Interviewer: The target is the UblB domain-containing autophagy protein ATG5 from Paramecium: MDDLSTIVEPISTLQKITFGEKFAEYQVLRCNHPGFLPLIIQIEALITGGCQMWFKMYLHQEILVGHLRDFLRKMLQNRFANIAQYKDNIALVVSDFIIIKFDVPLNEIYQKKAEKDGWLYITIAYDYQK

The starting antibody Fv is: VH: EVQLVESGGGLVQPGKSLKLSCEASGFTFSSSNMHWVRQAPGRGLESVAYIFFNGISTKYADAVKGRFTVSRDNAKNLLFLQMNILKSEDTAMYYCARLRINKQYWGQGTMVTVSS VL: DIQMTQSPSSLPASLGDRVTINCQASQDIDKYLNWYQQKPGKAPKLLIYYASRLADGVPSRFSGSGSGRDSSFTISSLESEDIGSYYCQQVEDLPLTFGPGTKLEIK

The predicted pose of the binder on its target:
């Protein structure tokens, strides 16, 4: 259930992907891989030390949010030197709020916060309070 | 330096239309969810409209649904608010804002006065 | 839309006082609540987010607490620069909604 052996694809130009293209991709995923949810992960430029980055991920709906957080921290640690200095201050943001419930299935967040195109958009951001 | 600069406010008669603009700089506008927030003179803050970073989703306060339309041009770093069928109760300072909780940006506002 | 209320609407207080402002939501918003300070002629300033976390650069005399439908905001010892209006805002669901505000004044 917490196996994140899924597709992680960088997206260089997210704003060119139309609603119709994202919705069609979601519908194909839903048909071919029941129970998997499409996510787009944005990484703020402060954390990368340069350019804002985007990734696609396809994760099983029962994955715990805490497992996703831990996977993202590990995946980014070796990719970006700045991650090591920020790791305790990294937050997952959906819309305008920080995710604080980590012992819940991803589907609980998805059902409330996925966009009309069927995708859940999560930002990895610096939390200035920590 | 982050800047949000609203424009397009002014005096307008009830029933008429007005279009507000907000020009953003100093941050990645095309990846930011954006808000319009207003404040009537001597009154409290009121959310007006929300738009997702790529424009696929919008939300409106009940008071403005069907009359106001939020839109964006990510290539030009512009946020818009089309206000139709204006009423005296729409008189307010209108702010353009990025309200992502880890770092918020607010403009200085543009004043809209709806009066005969 | 989630409706927010605040009490009191106006709060006269003396320097050094402990000041408390209450906020109530029309439904359970967990801890997804912000507090803002607004000075006349200025844009609002975020003070507290997630009900109790201080925003960057905010003095420790400000604090917040609560969950569910009920939240409160406290200034432990009022200073002259704290005069202004204070707003709660729910951030559980769109559209985001503000409380009607509390005007804090020197009595």
């Amino acid at each position: 259930m917490d196996d994140l052996s899924t597709i992680v694809e960088p997206i260089s130009t997210l704003q060119k992907i139309t609603f119709g293209e994202k919705f069609a991709e979601y519908q194909v995923l839903r048909c071919n891989h029941p129970g998997f949810l499409p996510l787009i992960i944005q990484i703020e430029a402060l954390i990368t030390g340069g350019c804002q980055m985007w990734f696609k991920m396809y994760l099983h709906q029962e994955i715990l949010v805490g497992h996703l957080r831990d996977f993202l921290r590990k995946m980014l640690q070796n990719r970006f030197a700045n991650i090591a200095q920020y790791k305790d201050n990294i937050a997952l943001v959906v819309s305008d709020f920080i995710i604080i419930k980590f012992d819940v299935p991803l589907n609980e967040i998805y059902q409330k916060k996925a966009e009309k195109d069927g995708w859940l958009y999560i930002t990895i951001a610096y939390d200035y309070q920590k | 330096e982050v800047q949000l600069v609203e424009s397009g406010g002014g005096l307008v008669q009830p029933g008429k239309s007005l279009k507000l603009s907000c020009e953003a700089s100093g941050f990645t506008f095309s990846s930011s969810n954006m808000h319009w927030v207003r404040q009537a003179p001597g009154r409290g803050l009121e959310s007006v409209a929300y738009i997702f970073f790529n424009g696929i989703s919008t939300k409106y306060a009940d008071a403005v649904k069907g009359r106001f339309t939020v839109s964006r041009d990510n290539a030009k770093n512009l946020l818009f608010l089309q206000m139709n069928i204006l009423k005296s109760e729409d008189t307010a300072m209108y702010y353009c804002a990025r309200l992502r909780i880890n770092k918020q940006y607010w403009g200085q506002g543009t004043m809209v006065t709806v009066s005969s | 839309d989630i409706q927010m209320t605040q009490s009191p609407s106006s709060l006269p207080a003396s320097l050094g006082d402990r000041v408390t402002i209450n906020c109530q939501a029309s439904q359970d918003i967990d801890k997804y609540l912000n507090w803002y300070q607004q000075k006349p002629g200025k844009a609002p300033k975020l003070l507290i987010y997630y009900a109790s976390r201080l925003a960057d650069g905010v003095p420790s005399r400000f604090s917040g607490s609560g969950s569910g439908r009920d939240s409160s905001f406290t200034i432990s010892s009022l200073e002259s620069e704290d005069i202004g209006s204070y707003y709660c805002q729910q951030v559980e669901d769109l559209p985001l909604t503000f409380g009607p505000g509390t005007k804090l004044e020197i009595k």

Where does it sit?

Designer: Its heavy CDR3 pairs with the target's backbone at D96 and lies against F97 and I98. Heavy CDR2 covers L14, F19, E115 and Y121, while the light chain reaches K101, K113 and D127. Numbering is sequential along each chain, and residues without a heavy or light label are the target's. Every structure and binding outcome here is predicted, never measured.

Interviewer: The first trial changes heavy S to R at position 31 and light L to Q at 96. The serine hydrogen-bonds to Q52 and touches W54; the leucine has no stable contact. Is complex formation favoured?

Designer: Disfavoured, in the prediction. The arginine rests on Q52 without the hydrogen bond or W54 contact, perhaps being too long. The glutamine engages nothing.

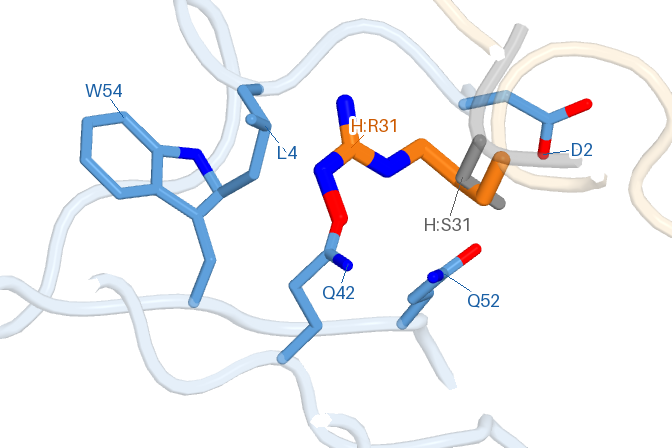
Heavy S to R at 31 near Q52 and W54, with the old side chain gray, the new orange and target residues blue. Each close-up shows one of several predicted models, with close polar atoms joined by dashes; a bond that most other predictions lack is treated as absent in the text.

Interviewer: Next, heavy I to Q at 101 and light Y to N at 32. Both touch F97, and the isoleucine also meets D96 and I98. Better or worse?

Designer: Predicted better, so both carry forward. The glutamine keeps the backbone pairing and adds a hydrogen bond to I98's backbone, which may suit an exposed strand edge. The asparagine loses contact, though neither mutation is isolated.

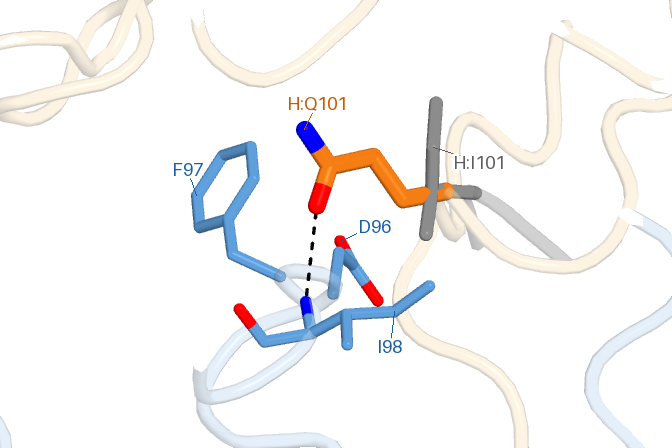
Heavy I to Q at 101 beside D96, F97 and I98.

Interviewer: Heavy N to D at 54, light K to E at 31. The asparagine grazes Q15, K22 and Y121; the lysine holds nothing. Does binding strengthen?

Designer: Yes, as modelled, making this the best design so far. The new residues' contacts don't explain it: the aspartate lies near like-charged D117, and the glutamate finds no partner. Elsewhere, heavy N74 gains a hydrogen bond to Q15.

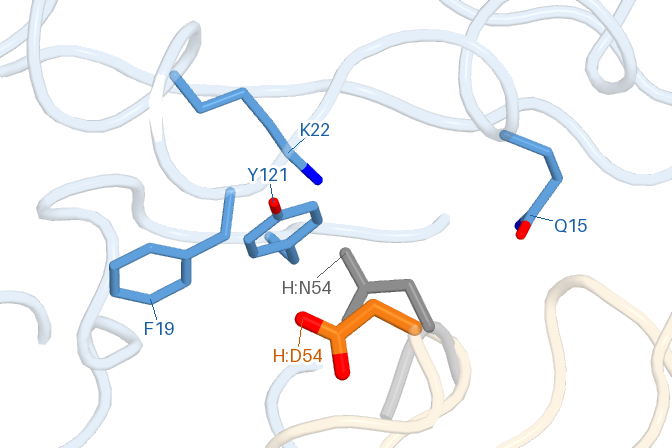
Heavy N to D at 54 near Q15, K22 and Y121.

Interviewer: Briefly: heavy D to T at 54, near D117, plus heavy L to V at 99, which brushes D96?

Designer: Predicted binding is greatly impaired. Both replacements only skim the target, and heavy H35 loses its hydrogen bond to D96. Valine may leave the space underfilled.

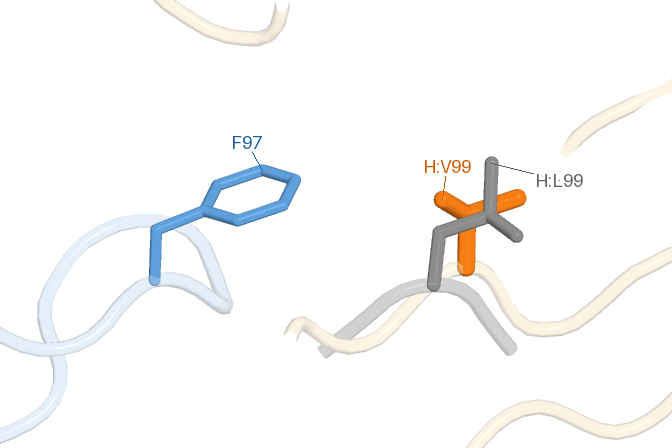
Heavy L to V at 99 beside F97.

Interviewer: Your estimate for heavy S to D at 31 and heavy K to R at 103? The serine contacts I11 and Q52, the lysine Y128.

Designer: Much weaker, by this estimate. The aspartate loses the Q52 hydrogen bond and the arginine leaves Y128. Both charged replacements at heavy 31 drop that bond, suggesting serine fits better.

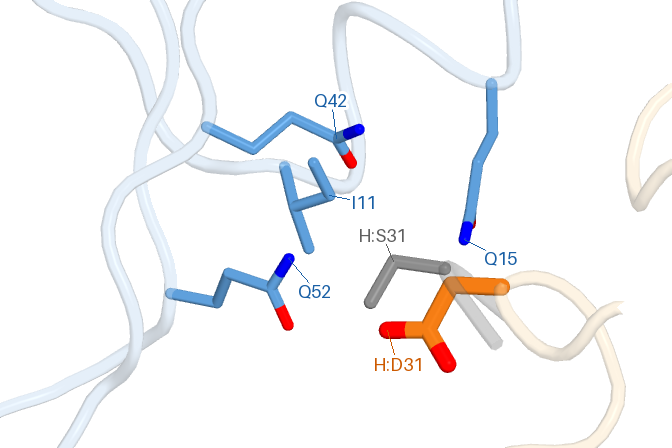
Heavy S to D at 31 near I11, Q15 and Q52.

Interviewer: Heavy Q to D at 101 and heavy K to L at 103 replace residues lying against F97, I98 and Y128. Favoured or disfavoured?

Designer: Computed as disfavoured. The aspartate keeps its bonds to the D96 and I98 backbones but loses F97, and the leucine misses Y128. Reduced packing may be responsible.

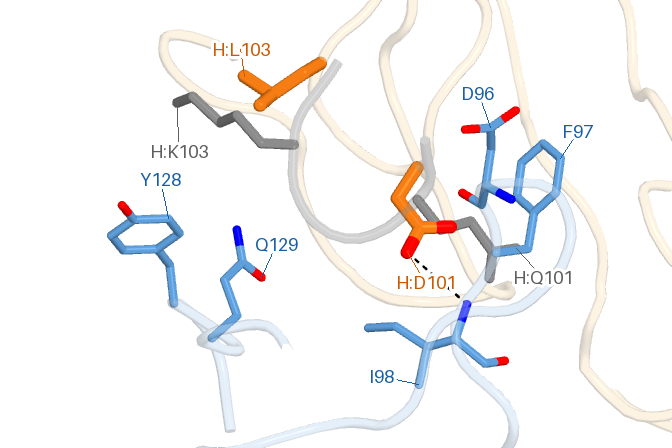
Heavy Q to D at 101 and K to L at 103, with F97, I98 and Y128.

Interviewer: Heavy F to Y at 52, light R to H at 53. The phenylalanine sits against E115 and Y121, the arginine against I100. How does this compare?

Designer: Far worse, the prediction says. The tyrosine loses Y121 and the histidine scarcely reaches I100. Either loss could matter.

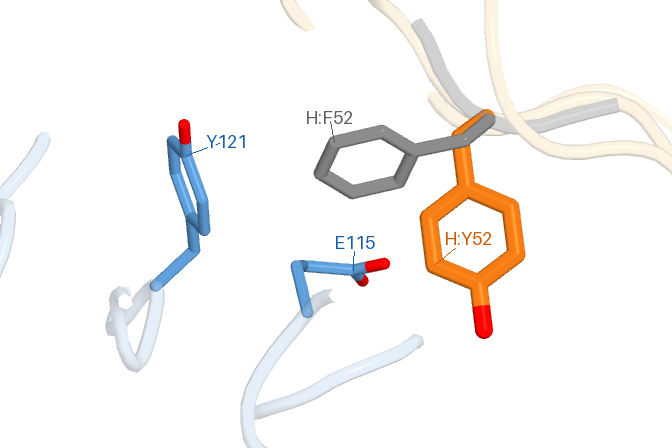
Heavy F to Y at 52 beside E115 and Y121.

Interviewer: Light Y to W at 50, alone. The tyrosine bonds to I98's backbone and touches I98 and I100. Does the grip tighten?

Designer: No, predicted binding weakens. Tryptophan keeps the hydrogen bond and I100 but stops packing against I98, so its larger ring probably fits less well.

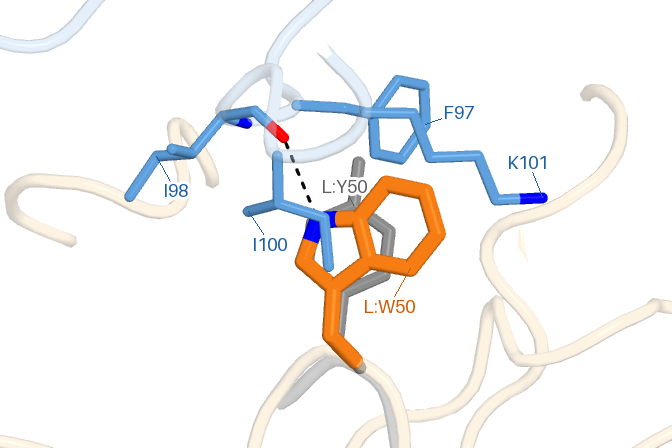
Light Y to W at 50 near I98 and I100.

Interviewer: In short, heavy F to K at 52, against E115 and Y121, with heavy Q to I at 101, along D96 to I98?

Designer: A large predicted loss. Lysine touches E115 without forming a salt bridge and abandons Y121. Isoleucine cannot make the side-chain hydrogen bond to I98. Both plausibly cost something.

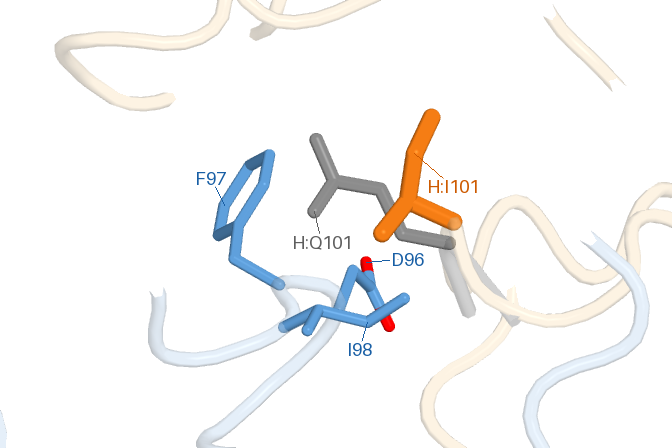
Heavy Q to I at 101 beside D96, F97 and I98.

Interviewer: What would you estimate for heavy Y to W at 50, which grazes D96 and E115, and heavy F to M at 52, against E115 and Y121?

Designer: It weakens binding, by this estimate. Both keep their partners, so their contacts offer little explanation. A flexible methionine may cover Y121 less well than a ring.

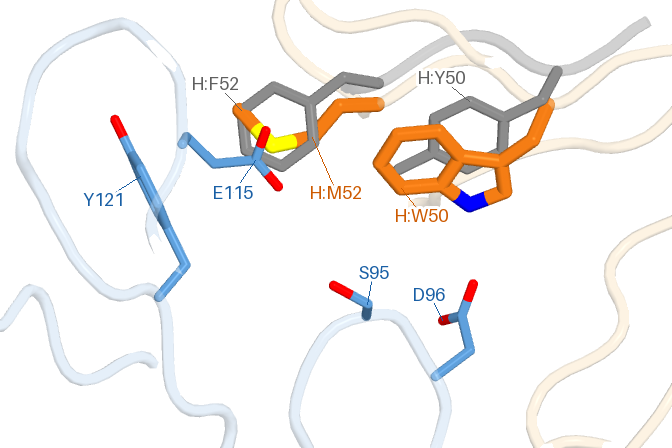
Heavy F to M at 52 and Y to W at 50, with D96, E115 and Y121.

Interviewer: Heavy F to Y at 52 again, beside E115 and Y121, now with heavy S to I at 57, which skims E115 and K116. Is the complex favoured?

Designer: Strongly disfavoured in the model. Both pack against E115 and Y121, and the tyrosine bonds to S95 and E115. Yet heavy S30 loses Q15, so local gains may disturb the neighbouring loop.

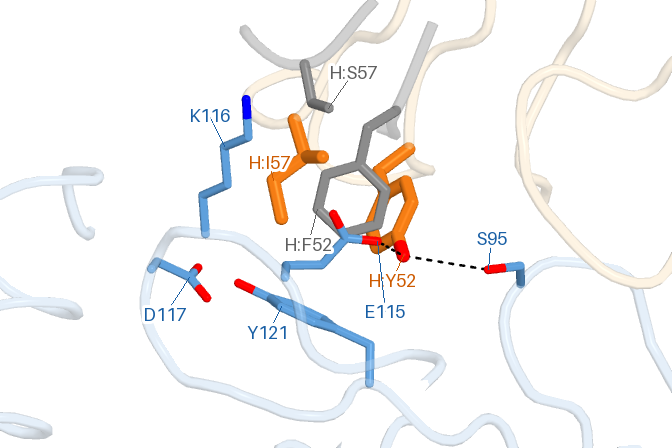
Heavy F to Y at 52 and S to I at 57, with S95, E115 and Y121.

Interviewer: Heavy R to L at 98, which brushes E44, and light V to L at 91, which touches F97. Better or worse?

Designer: Predicted to be much worse. Heavy L98 contacts nothing, while light L91 keeps F97. Heavy H35 loses D96 and heavy R100 loses V93, suggesting the loops sit differently.

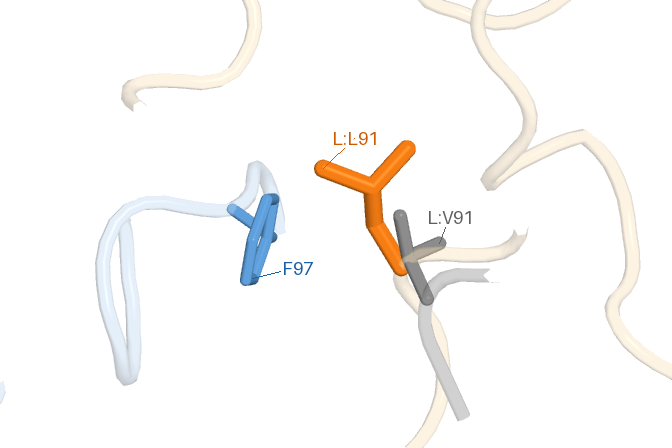
Light V to L at 91 beside F97.

Interviewer: Heavy L to M at 99, alone, where the leucine only brushes D96. Does it strengthen the hold?

Designer: Yes, in the prediction, and it becomes the best design so far. Methionine packs against F97, probably thanks to its longer, flexible chain. The pose shifts: light E31 forms a salt bridge with K101, while heavy S31 releases Q52.

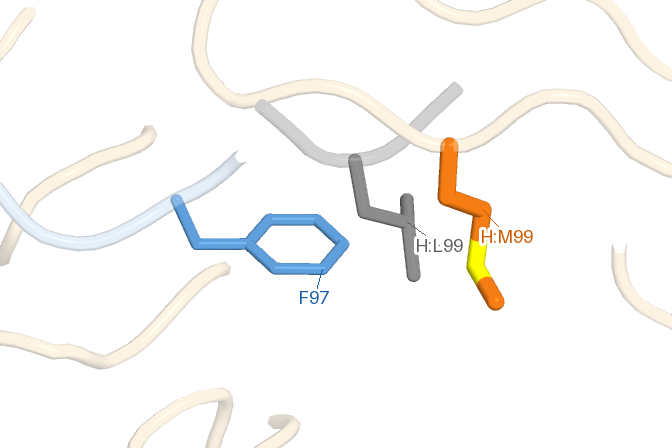
Heavy L to M at 99 beside F97.

Interviewer: Briefly: heavy Y to K at 50, skimming E115, and heavy D to N at 54, near D117?

Designer: Modelled binding drops sharply. Neither makes a firm contact, the pose moves, and heavy M99 leaves F97. Removing the like charge evidently isn't enough to compensate.

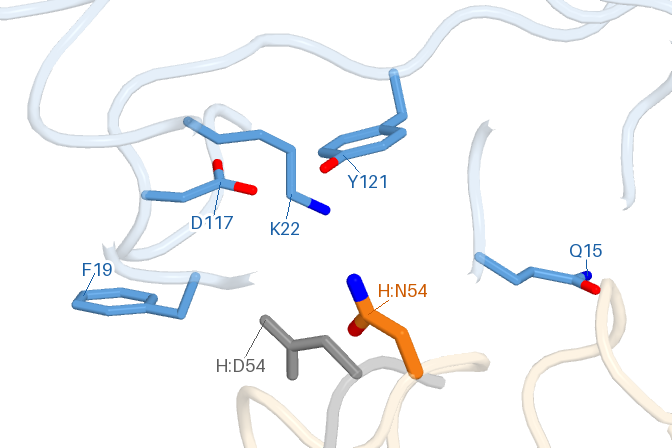
Heavy D to N at 54 near K22, D117 and Y121.

Interviewer: And your estimate for light D to E at 30 and light R to G at 53? The aspartate grazes K101; the arginine touches I99 and Q129 and pairs with D127.

Designer: Greatly weakened, I estimate. The glutamate gains a salt bridge to K101, but glycine surrenders all the arginine's contacts, the likelier cost. The pose shifts, separating heavy M99 from F97.

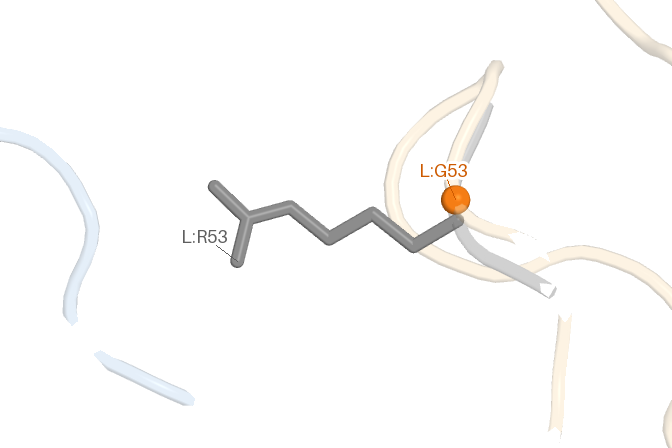
Light R to G at 53, with the old binder laid onto the new pose and no target residue close enough to draw.

Interviewer: Heavy D to N at 54, near D117, with heavy Q to T at 101, which meets V93, D96 and F97. Favoured?

Designer: Heavily disfavoured, as computed. Threonine bonds to the backbone from D96 to I98, but loses V93, and the asparagine makes only glancing contacts. The pose shifts, breaking the heavy M99 contact with F97 and the light E31 bridge, which may outweigh the new bonds.

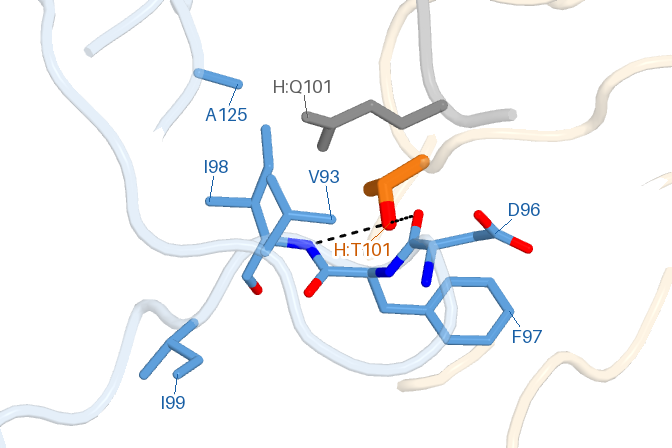
Heavy Q to T at 101 near V93, D96, F97 and I98.

Interviewer: Which design is best overall?

Designer: The one carrying heavy D54, M99 and Q101 with light E31 and N32. Its modelled interface is confident, and it is predicted to bind far better than the start: VH: EVQLVESGGGLVQPGKSLKLSCEASGFTFSSSNMHWVRQAPGRGLESVAYIFFDGISTKYADAVKGRFTVSRDNAKNLLFLQMNILKSEDTAMYYCARMRQNKQYWGQGTMVTVSS VL: DIQMTQSPSSLPASLGDRVTINCQASQDIDENLNWYQQKPGKAPKLLIYYASRLADGVPSRFSGSGSGRDSSFTISSLESEDIGSYYCQQVEDLPLTFGPGTKLEIK

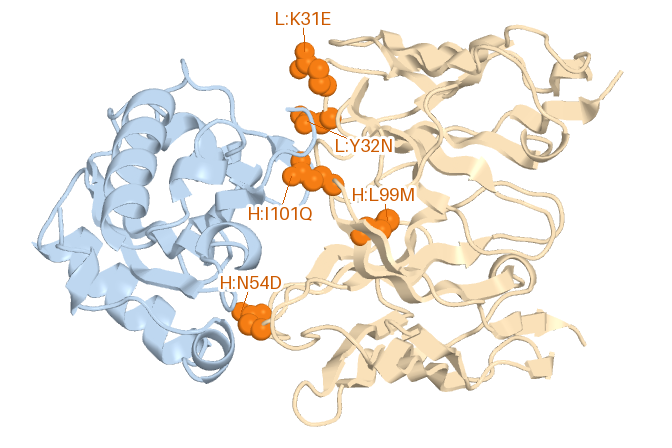
The final complex, with the target pale blue, the binder pale orange and changed side chains as orange spheres.

Interviewer: So what does this target want?

Designer: The predictions favour covering F97 with nonpolar side chains, namely heavy M99 and light V91 and L96, while glutamine at heavy 101 spans V93 and F97 and pairs its backbone with D96. They favour phenylalanines at heavy 52 and 53 against Y121, and tyrosine over tryptophan at light 50. Complementary charges surround these: heavy R100 with E44, light R53 with D127, light E31 with K101 and light D93 with K113. Aspartate at heavy 54 appears preferred despite D117, though it never changes alone.

Paired mutations blur the blame, but the predictions argue against replacing heavy F52, charging heavy 31, shortening heavy 101 or light 53, and adding hydrogen bonds at the expense of packing around F97.